# Editing a nanobody against a zinc ribbon protein

The target is a TFIIB-type zinc ribbon-containing protein from Priestia.

Target sequence: MTNQQVIQQQFLDKFLDFILVKCPNCELCARVVKLDKKLSGSTHSCTCPHCGYLDVTNADSQGPLELSEAVDPFFQLPLYLETICPERRLWAYNLDHLQYIESYIEVKTCGACFDELSVEHSLPDWVIHKQKEALNEIQRLKDTVFCTFK

Starting nanobody, numbered sequentially along the chain: QVQLQESGGGLVQPGGSLRLSCAASGFTRTILVMGWFRQAPGKEREFVAASRRFSGRTNYADSVKGRFTISTDNAKNTVYLQMNSLNSGDTAVYYCAARNRGGYDVDRPERYDYWGQGTQVTVSS

Backbone model:
Amino acid sequence: MTNQQVIQQQFLDKFLDFILVKCPNCELCARVVKLDKKLSGSTHSCTCPHCGYLDVTNADSQGPLELSEAVDPFFQLPLYLETICPERRLWAYNLDHLQYIESYIEVKTCGACFDELSVEHSLPDWVIHKQKEALNEIQRLKDTVFCTFK
Amino acid sequence: QVQLQESGGGLVQPGGSLRLSCAASGFTRTILVMGWFRQAPGKEREFVAASRRFSGRTNYADSVKGRFTISTDNAKNTVYLQMNSLNSGDTAVYYCAARNRGGYDVDRPERYDYWGQGTQVTVSS
């Protein structure tokens, strides 16, 4: 995981503007979002539409962003899109990240599929070796998202 | 609400060790950060260490890095501070603190919601 964290850091930046987390108050789906600091005074917020939990923070005042498995980097809350599959933790920051994992598995297991050299960031080999289990859990996670985007 | 109770303070020789404990009680489910601050006579309250509940990430003041270790027992809602290689500059009242927010600035005392009564640590030759 440490090597994967280093390799993934620049890649994962694409998914950090919007993160689904477990609300620390009610455990339902909450949202960590990037803010316009000029308008809000903060760089990120965490809001829960189910119970009204609110937190804000300013990432500009810290050193390099440090990523930890299955928590968001701004409030260090557990990710909402997280499961065990079956020996390893499968997790994603948001639905776009989950879709990337799904597409990666499909490309890597297709046999003659054509994009092996163009895949920018590798995922751990276990997702390929356990592809059926991983794809099933990805679909289940998609089906269980209860965050409102409205 | 939340109550914090420190223990483990006392008198110790330079170079010695001491372990502080802080037990949280009450509505502790929403605590996201627990930490330690200290205040010597005539000085401002100073950050020592903090620990984050879910990630386990820790932060330390530069003056204590390598000598102090913060740890937690989440089943007991307790945070510990192992203090090694103590010197006279470590003499202070040590306060346990906790907060319900997970954002940055764990080193700012105004960001903490709950405080213990403090425990005295004295390092004397």

All structures and outcomes here are computed predictions, and experiments might show otherwise.

## Candidate 1: L32M and R57L

With L32M in CDR1 and R57L in CDR2, the nanobody ranks far worse than the starting design. Originally, L32 rests against target P24 and L77, while R57 forms a salt bridge with target E66 and hydrogen-bonds to its backbone. Leucine can make neither bond, which may explain why no reliable complex emerges.

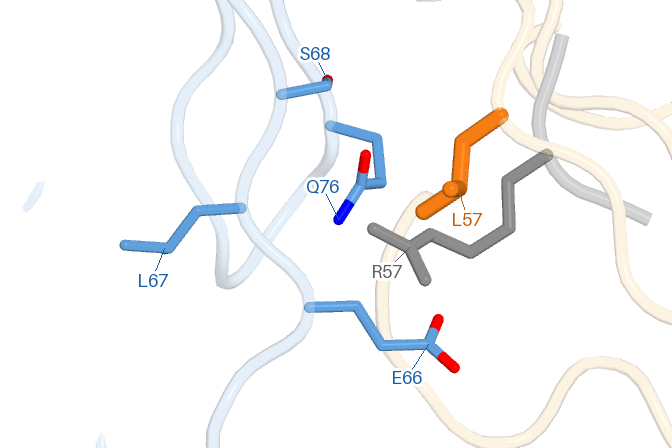
R57L near target E66 and S68, with the old side chain gray, the new one orange and target residues blue. Only one of the repeated predictions is pictured each time, with dashes for its possible hydrogen bonds; the description keeps to bonds found in a majority of the models.

## Candidate 2: Y104F and R111K

The CDR3 edits Y104F and R111K improve predicted binding, making this the current lead. Residue 104 gives up a hydrogen bond to the backbone of target P73, keeps its contacts with T57, N58, A59 and Q62, and now meets target F74. Residue 111 has no lasting contact in either form, so aromatic packing is the likelier cause.

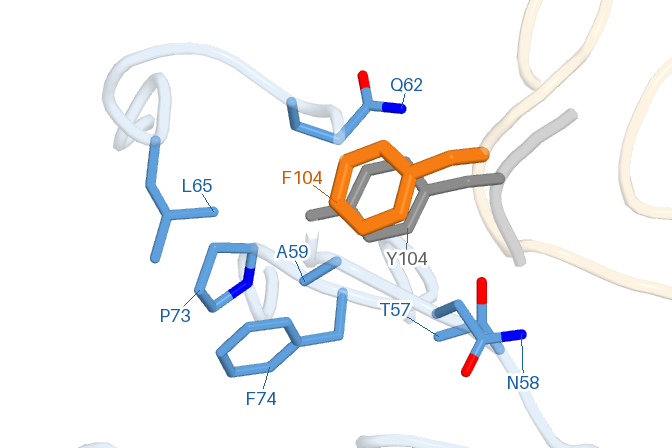
Y104F among target T57, A59, Q62, P73 and F74.

## Candidate 3: S55Y and N100F

Together, S55Y in CDR2 and N100F in CDR3 are predicted to be very harmful. In the current lead, S55 hydrogen-bonds to target Q76, and the N100 backbone to target Y53. Large rings may crowd these sites, though the candidate cannot be placed reliably enough to tell.

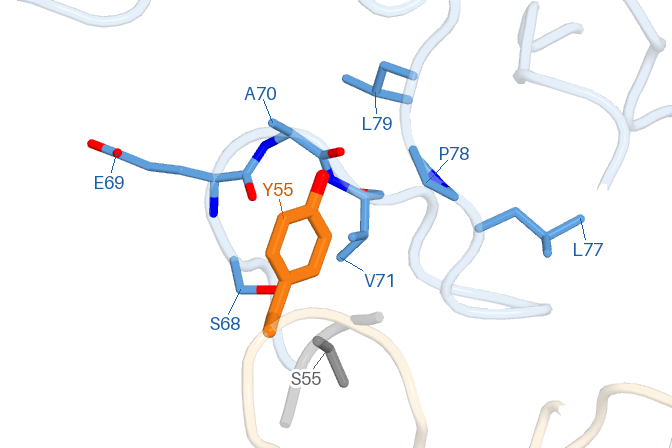
S55Y overlaid on the earlier pose, near target S68, V71 and P78.

## Candidate 4: F104P

F104P underperforms badly in silico, leaving no dependable binding mode. The F104 backbone hydrogen-bonds to T57 in a target strand, and its ring reaches target F74. Proline removes both the ring and the backbone NH, so it probably disrupts packing and pairing with the strand.

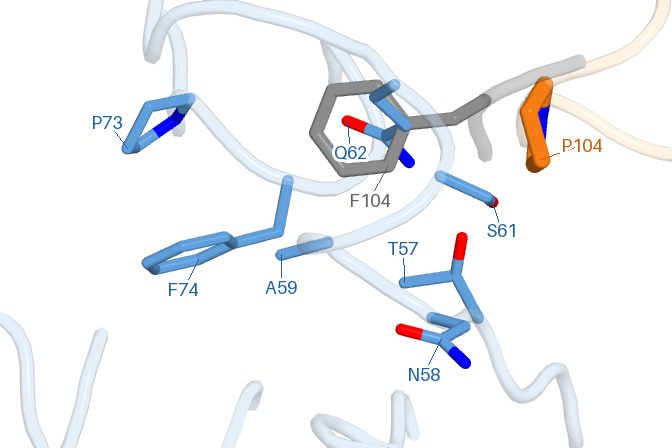
F104P beside target T57, Q62 and F74.

## Candidate 5: R29P

R29P in CDR1 is predicted to be helpful and joins the current lead. Arginine's hydrogen bond to the backbone of target N25 gives way to a glancing touch. Binder T30 shifts its packing from target N25 to P24, and binder N100 gains a hydrogen bond to N25, while binder F54 and S55 lose contact with target L77 and V71, respectively. Proline may favor a better-fitting loop shape.

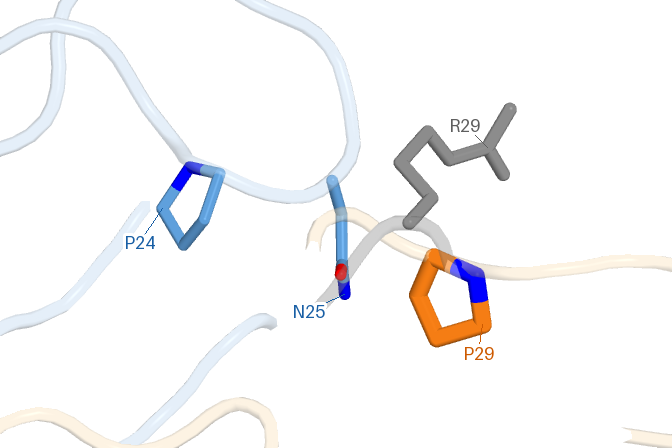
R29P beside target P24 and N25.

## Candidate 6: L32F and R101E

Predicted binding is sharply reduced by L32F with the CDR3 edit R101E, and the nanobody's placement becomes uncertain. Phenylalanine may be too bulky for the spot L32 occupies against target P24 and L77. Binder R101 lies against target D55, which could repel a glutamate.

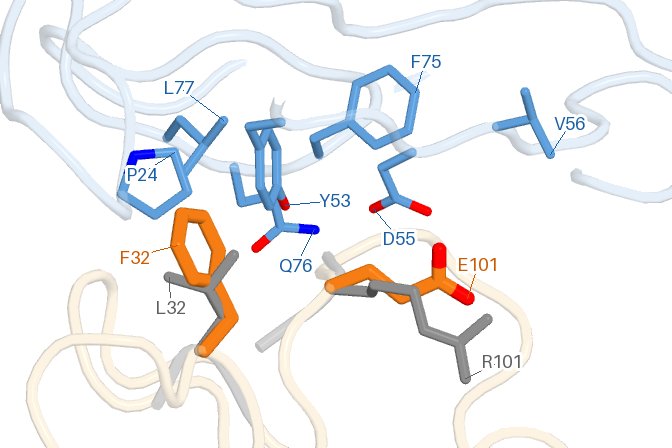
L32F and R101E overlaid on the earlier pose, near target P24, D55 and L77.

## Candidate 7: R52L and F104V

Combining R52L in CDR2 with F104V ranks far worse and yields no credible complex. R52 normally leans on target Q76, and F104 spans target T57, A59, Q62 and F74. Valine is probably too short to cover that patch, but either edit could be responsible.

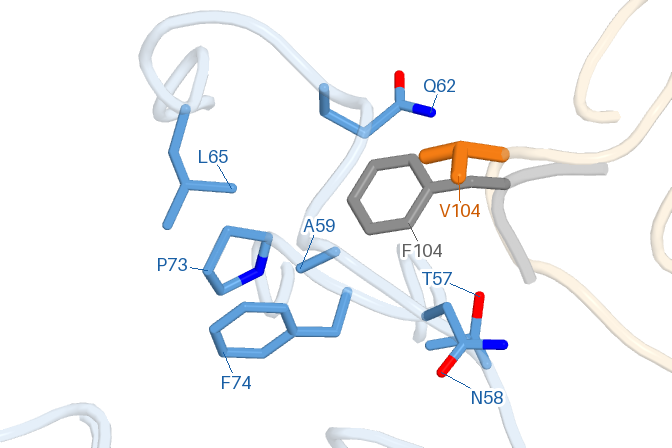
F104V overlaid on the earlier pose, near target T57, Q62 and F74.

## Candidate 8: L32V and S55T

The candidate carrying L32V and S55T outperforms the current lead in silico and replaces it. V32 retains leucine's contacts with target P24 and L77. T55 keeps the hydrogen bond to target Q76 and regains contact with V71, plausibly through its added methyl group, although neither edit is tested alone.

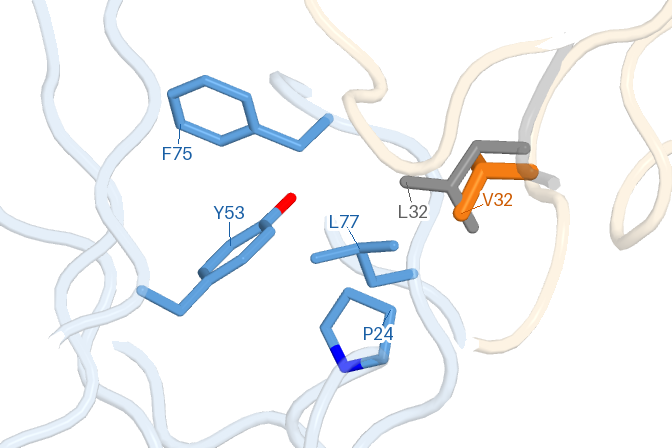
L32V near target P24, Y53, F75 and L77.

## Candidate 9: R101F and F104Y

R101F with F104Y is predicted to be strongly harmful, and no clear pose results. Tyrosine at 104 is compatible with the starting complex, so suspicion falls more on R101F. Arginine there lies against target Y53 and D55, and phenylalanine offers that aspartate no complementary charge.

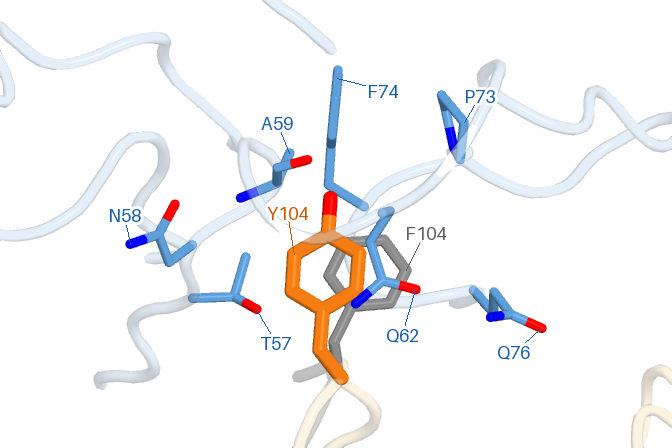
F104Y overlaid on the earlier pose, near target T57, P73 and F74.

## Candidate 10: F54H and T55N

The CDR2 pair F54H and T55N ranks far worse, with the binding geometry unresolved. In the current lead, F54 covers target P78, and T55 touches target V71 and Q76. More polar replacements may suit the proline and valine surfaces poorly.

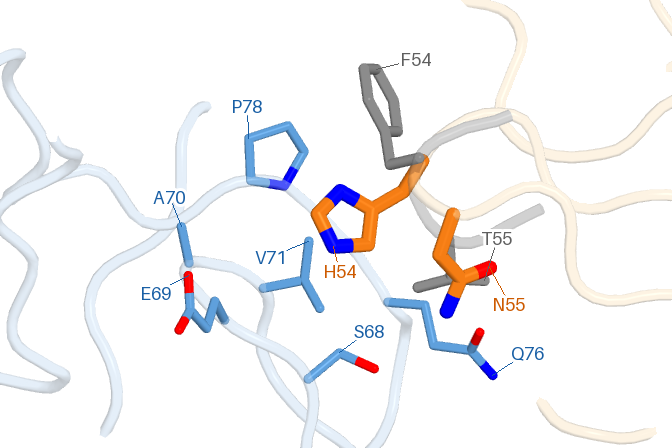
F54H and T55N overlaid on the earlier pose, near target V71, Q76 and P78.

## Candidate 11: V32A and R52N

V32A and R52N greatly reduce predicted binding. Both shorten side chains, so alanine may fall short of target P24 and L77, and asparagine of target Q76. Without a trustworthy model of the complex, these gaps remain conjecture.

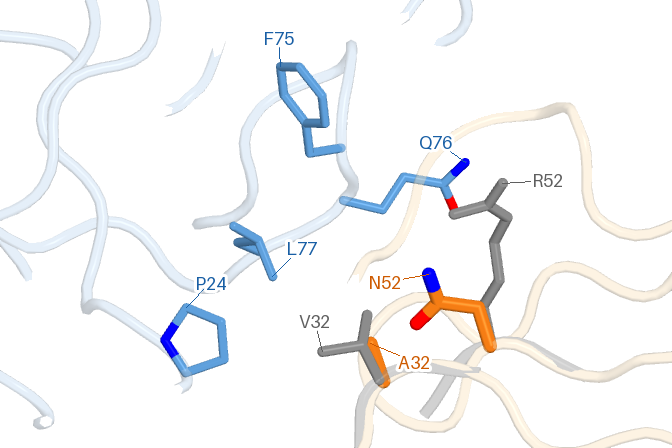
V32A and R52N overlaid on the earlier pose, near target P24, Q76 and L77.

## Candidate 12: F54L and N100I

With F54L and N100I, the nanobody underperforms severely in silico and finds no convincing placement. Leucine removes the flat ring that meets target P78, and isoleucine cannot reproduce asparagine's side-chain hydrogen bond to target N25. Either loss could matter.

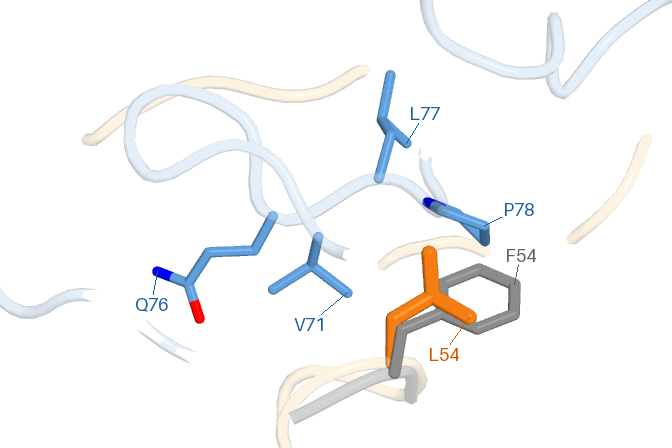
F54L overlaid on the earlier pose, near target L77 and P78.

## Candidate 13: N100I and G102M

Pairing N100I with G102M in CDR3 ranks far worse, and the pose is again in doubt. Beyond removing the amide that bonds to target N25, it adds bulk where the G102 backbone hydrogen-bonds to target D55. That close approach may depend on glycine's small size and flexibility.

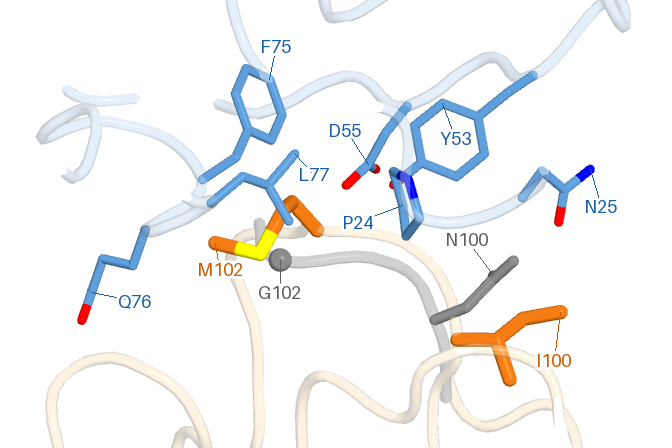
G102M and N100I overlaid on the earlier pose, near target N25, Y53 and D55.

## Candidate 14: R52S

R52S alone reduces predicted binding. Serine only grazes target Q76, where arginine packs. Binder R57 also loses its packing on target E66 and its hydrogen bonds to the E66 backbone and S68, suggesting that R52 helps hold this neighbor in position.

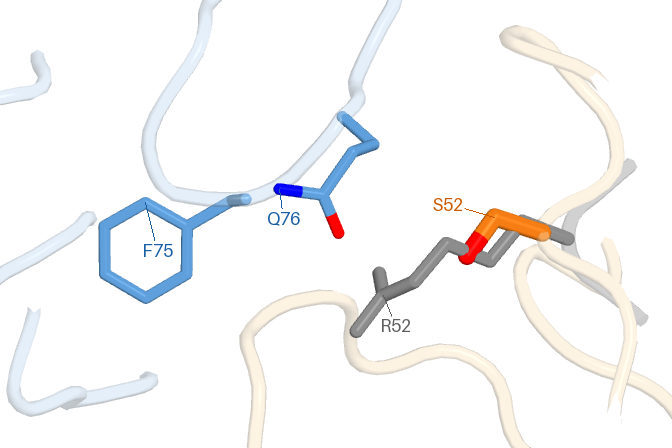
R52S beside target F75 and Q76.

## Candidate 15: F54Y and R57N

F54Y with R57N is predicted to be very harmful. Y54 still rests on target P78, but N57 hardly reaches target E66 and Q76, forfeiting arginine's salt bridge and hydrogen bonds. The contacts point to R57N as the likelier cause.

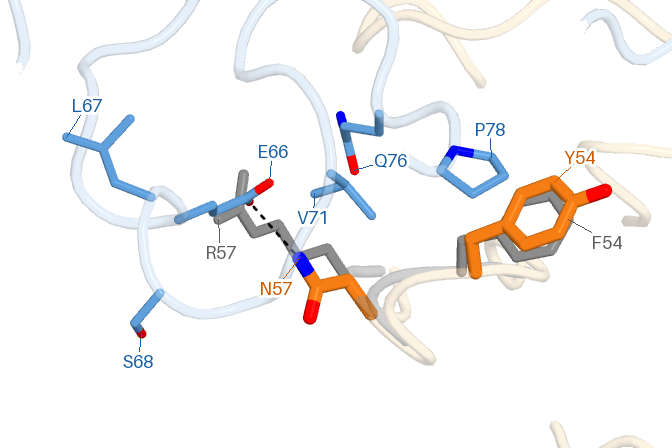
R57N and F54Y near target E66, S68, Q76 and P78.

## Candidate 16: T55S and N100T

The nanobody ranks worse with T55S and N100T. S55 keeps its bond to target Q76 but loses V71, and T100 keeps the backbone bond to target Y53 but loses N25. A new hydrogen bond from binder T30 to the backbone of target P24 apparently fails to compensate.

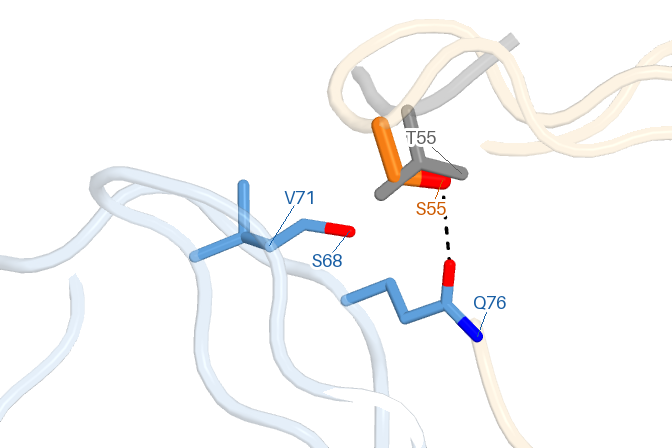
T55S near target S68, V71 and Q76.

## Candidate 17: P29L and N100V

Predicted binding is much reduced with P29L and N100V, and no well-defined complex remains. Leucine may loosen the loop where P29 now sits against target N25, while valine cannot replace the hydrogen bond from binder N100 to that same residue.

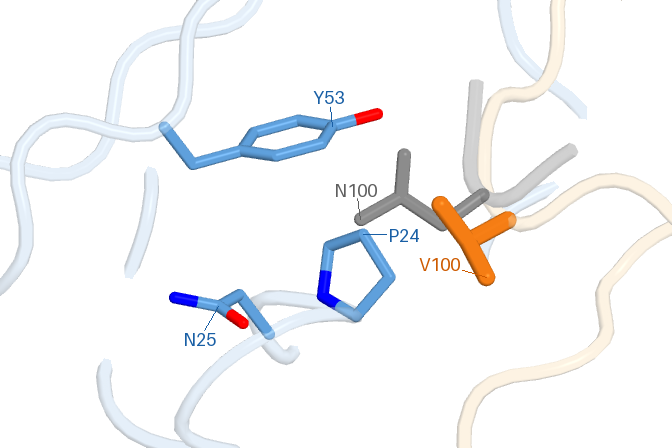
N100V near target P24, N25 and Y53.

## The final design and what the target wants

Candidate 8 is the best overall, carrying R29P, L32V, S55T, Y104F and R111K. It ranks far better than the starting nanobody, and its interface is predicted with confidence.

Final sequence: QVQLQESGGGLVQPGGSLRLSCAASGFTPTIVVMGWFRQAPGKEREFVAASRRFTGRTNYADSVKGRFTISTDNAKNTVYLQMNSLNSGDTAVYYCAARNRGGFDVDRPEKYDYWGQGTQVTVSS

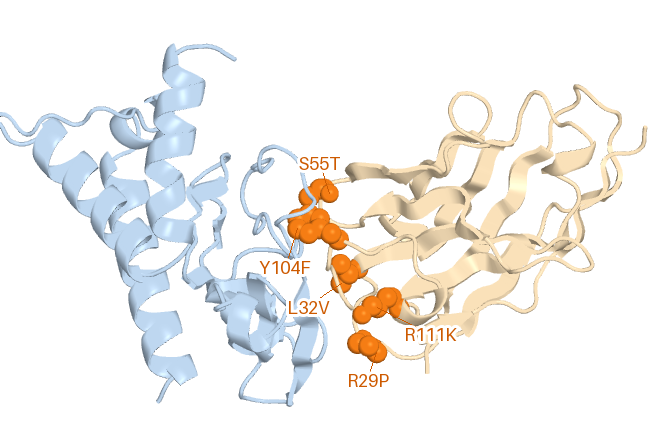
The final complex, with the target pale blue, the binder pale orange and side chains that differ from the start as orange spheres.

The predictions favor a CDR3 whose backbone, at N100, G102, G103 and F104, hydrogen-bonds along the target strand bearing Y53, D55 and T57. They prefer asparagine at 100 to reach target N25, arginine at 101 beside target D55, and phenylalanine at 104 against target F74.

In CDR2, they favor arginines at 52 and 57, facing target Q76 and E66, an aromatic ring at 54 over target P78, and threonine at 55 to serve both target V71 and Q76. In CDR1, they favor proline at 29 and a modest aliphatic side chain at 32 against target P24 and L77.

The clearest things to avoid are proline at 104 and serine at 52, each predicted to be harmful alone. Paired edits also argue, less directly, against losing the arginine at 57 or 101, placing hydrophobic residues at 100, or putting large side chains at 32, 55 and 102.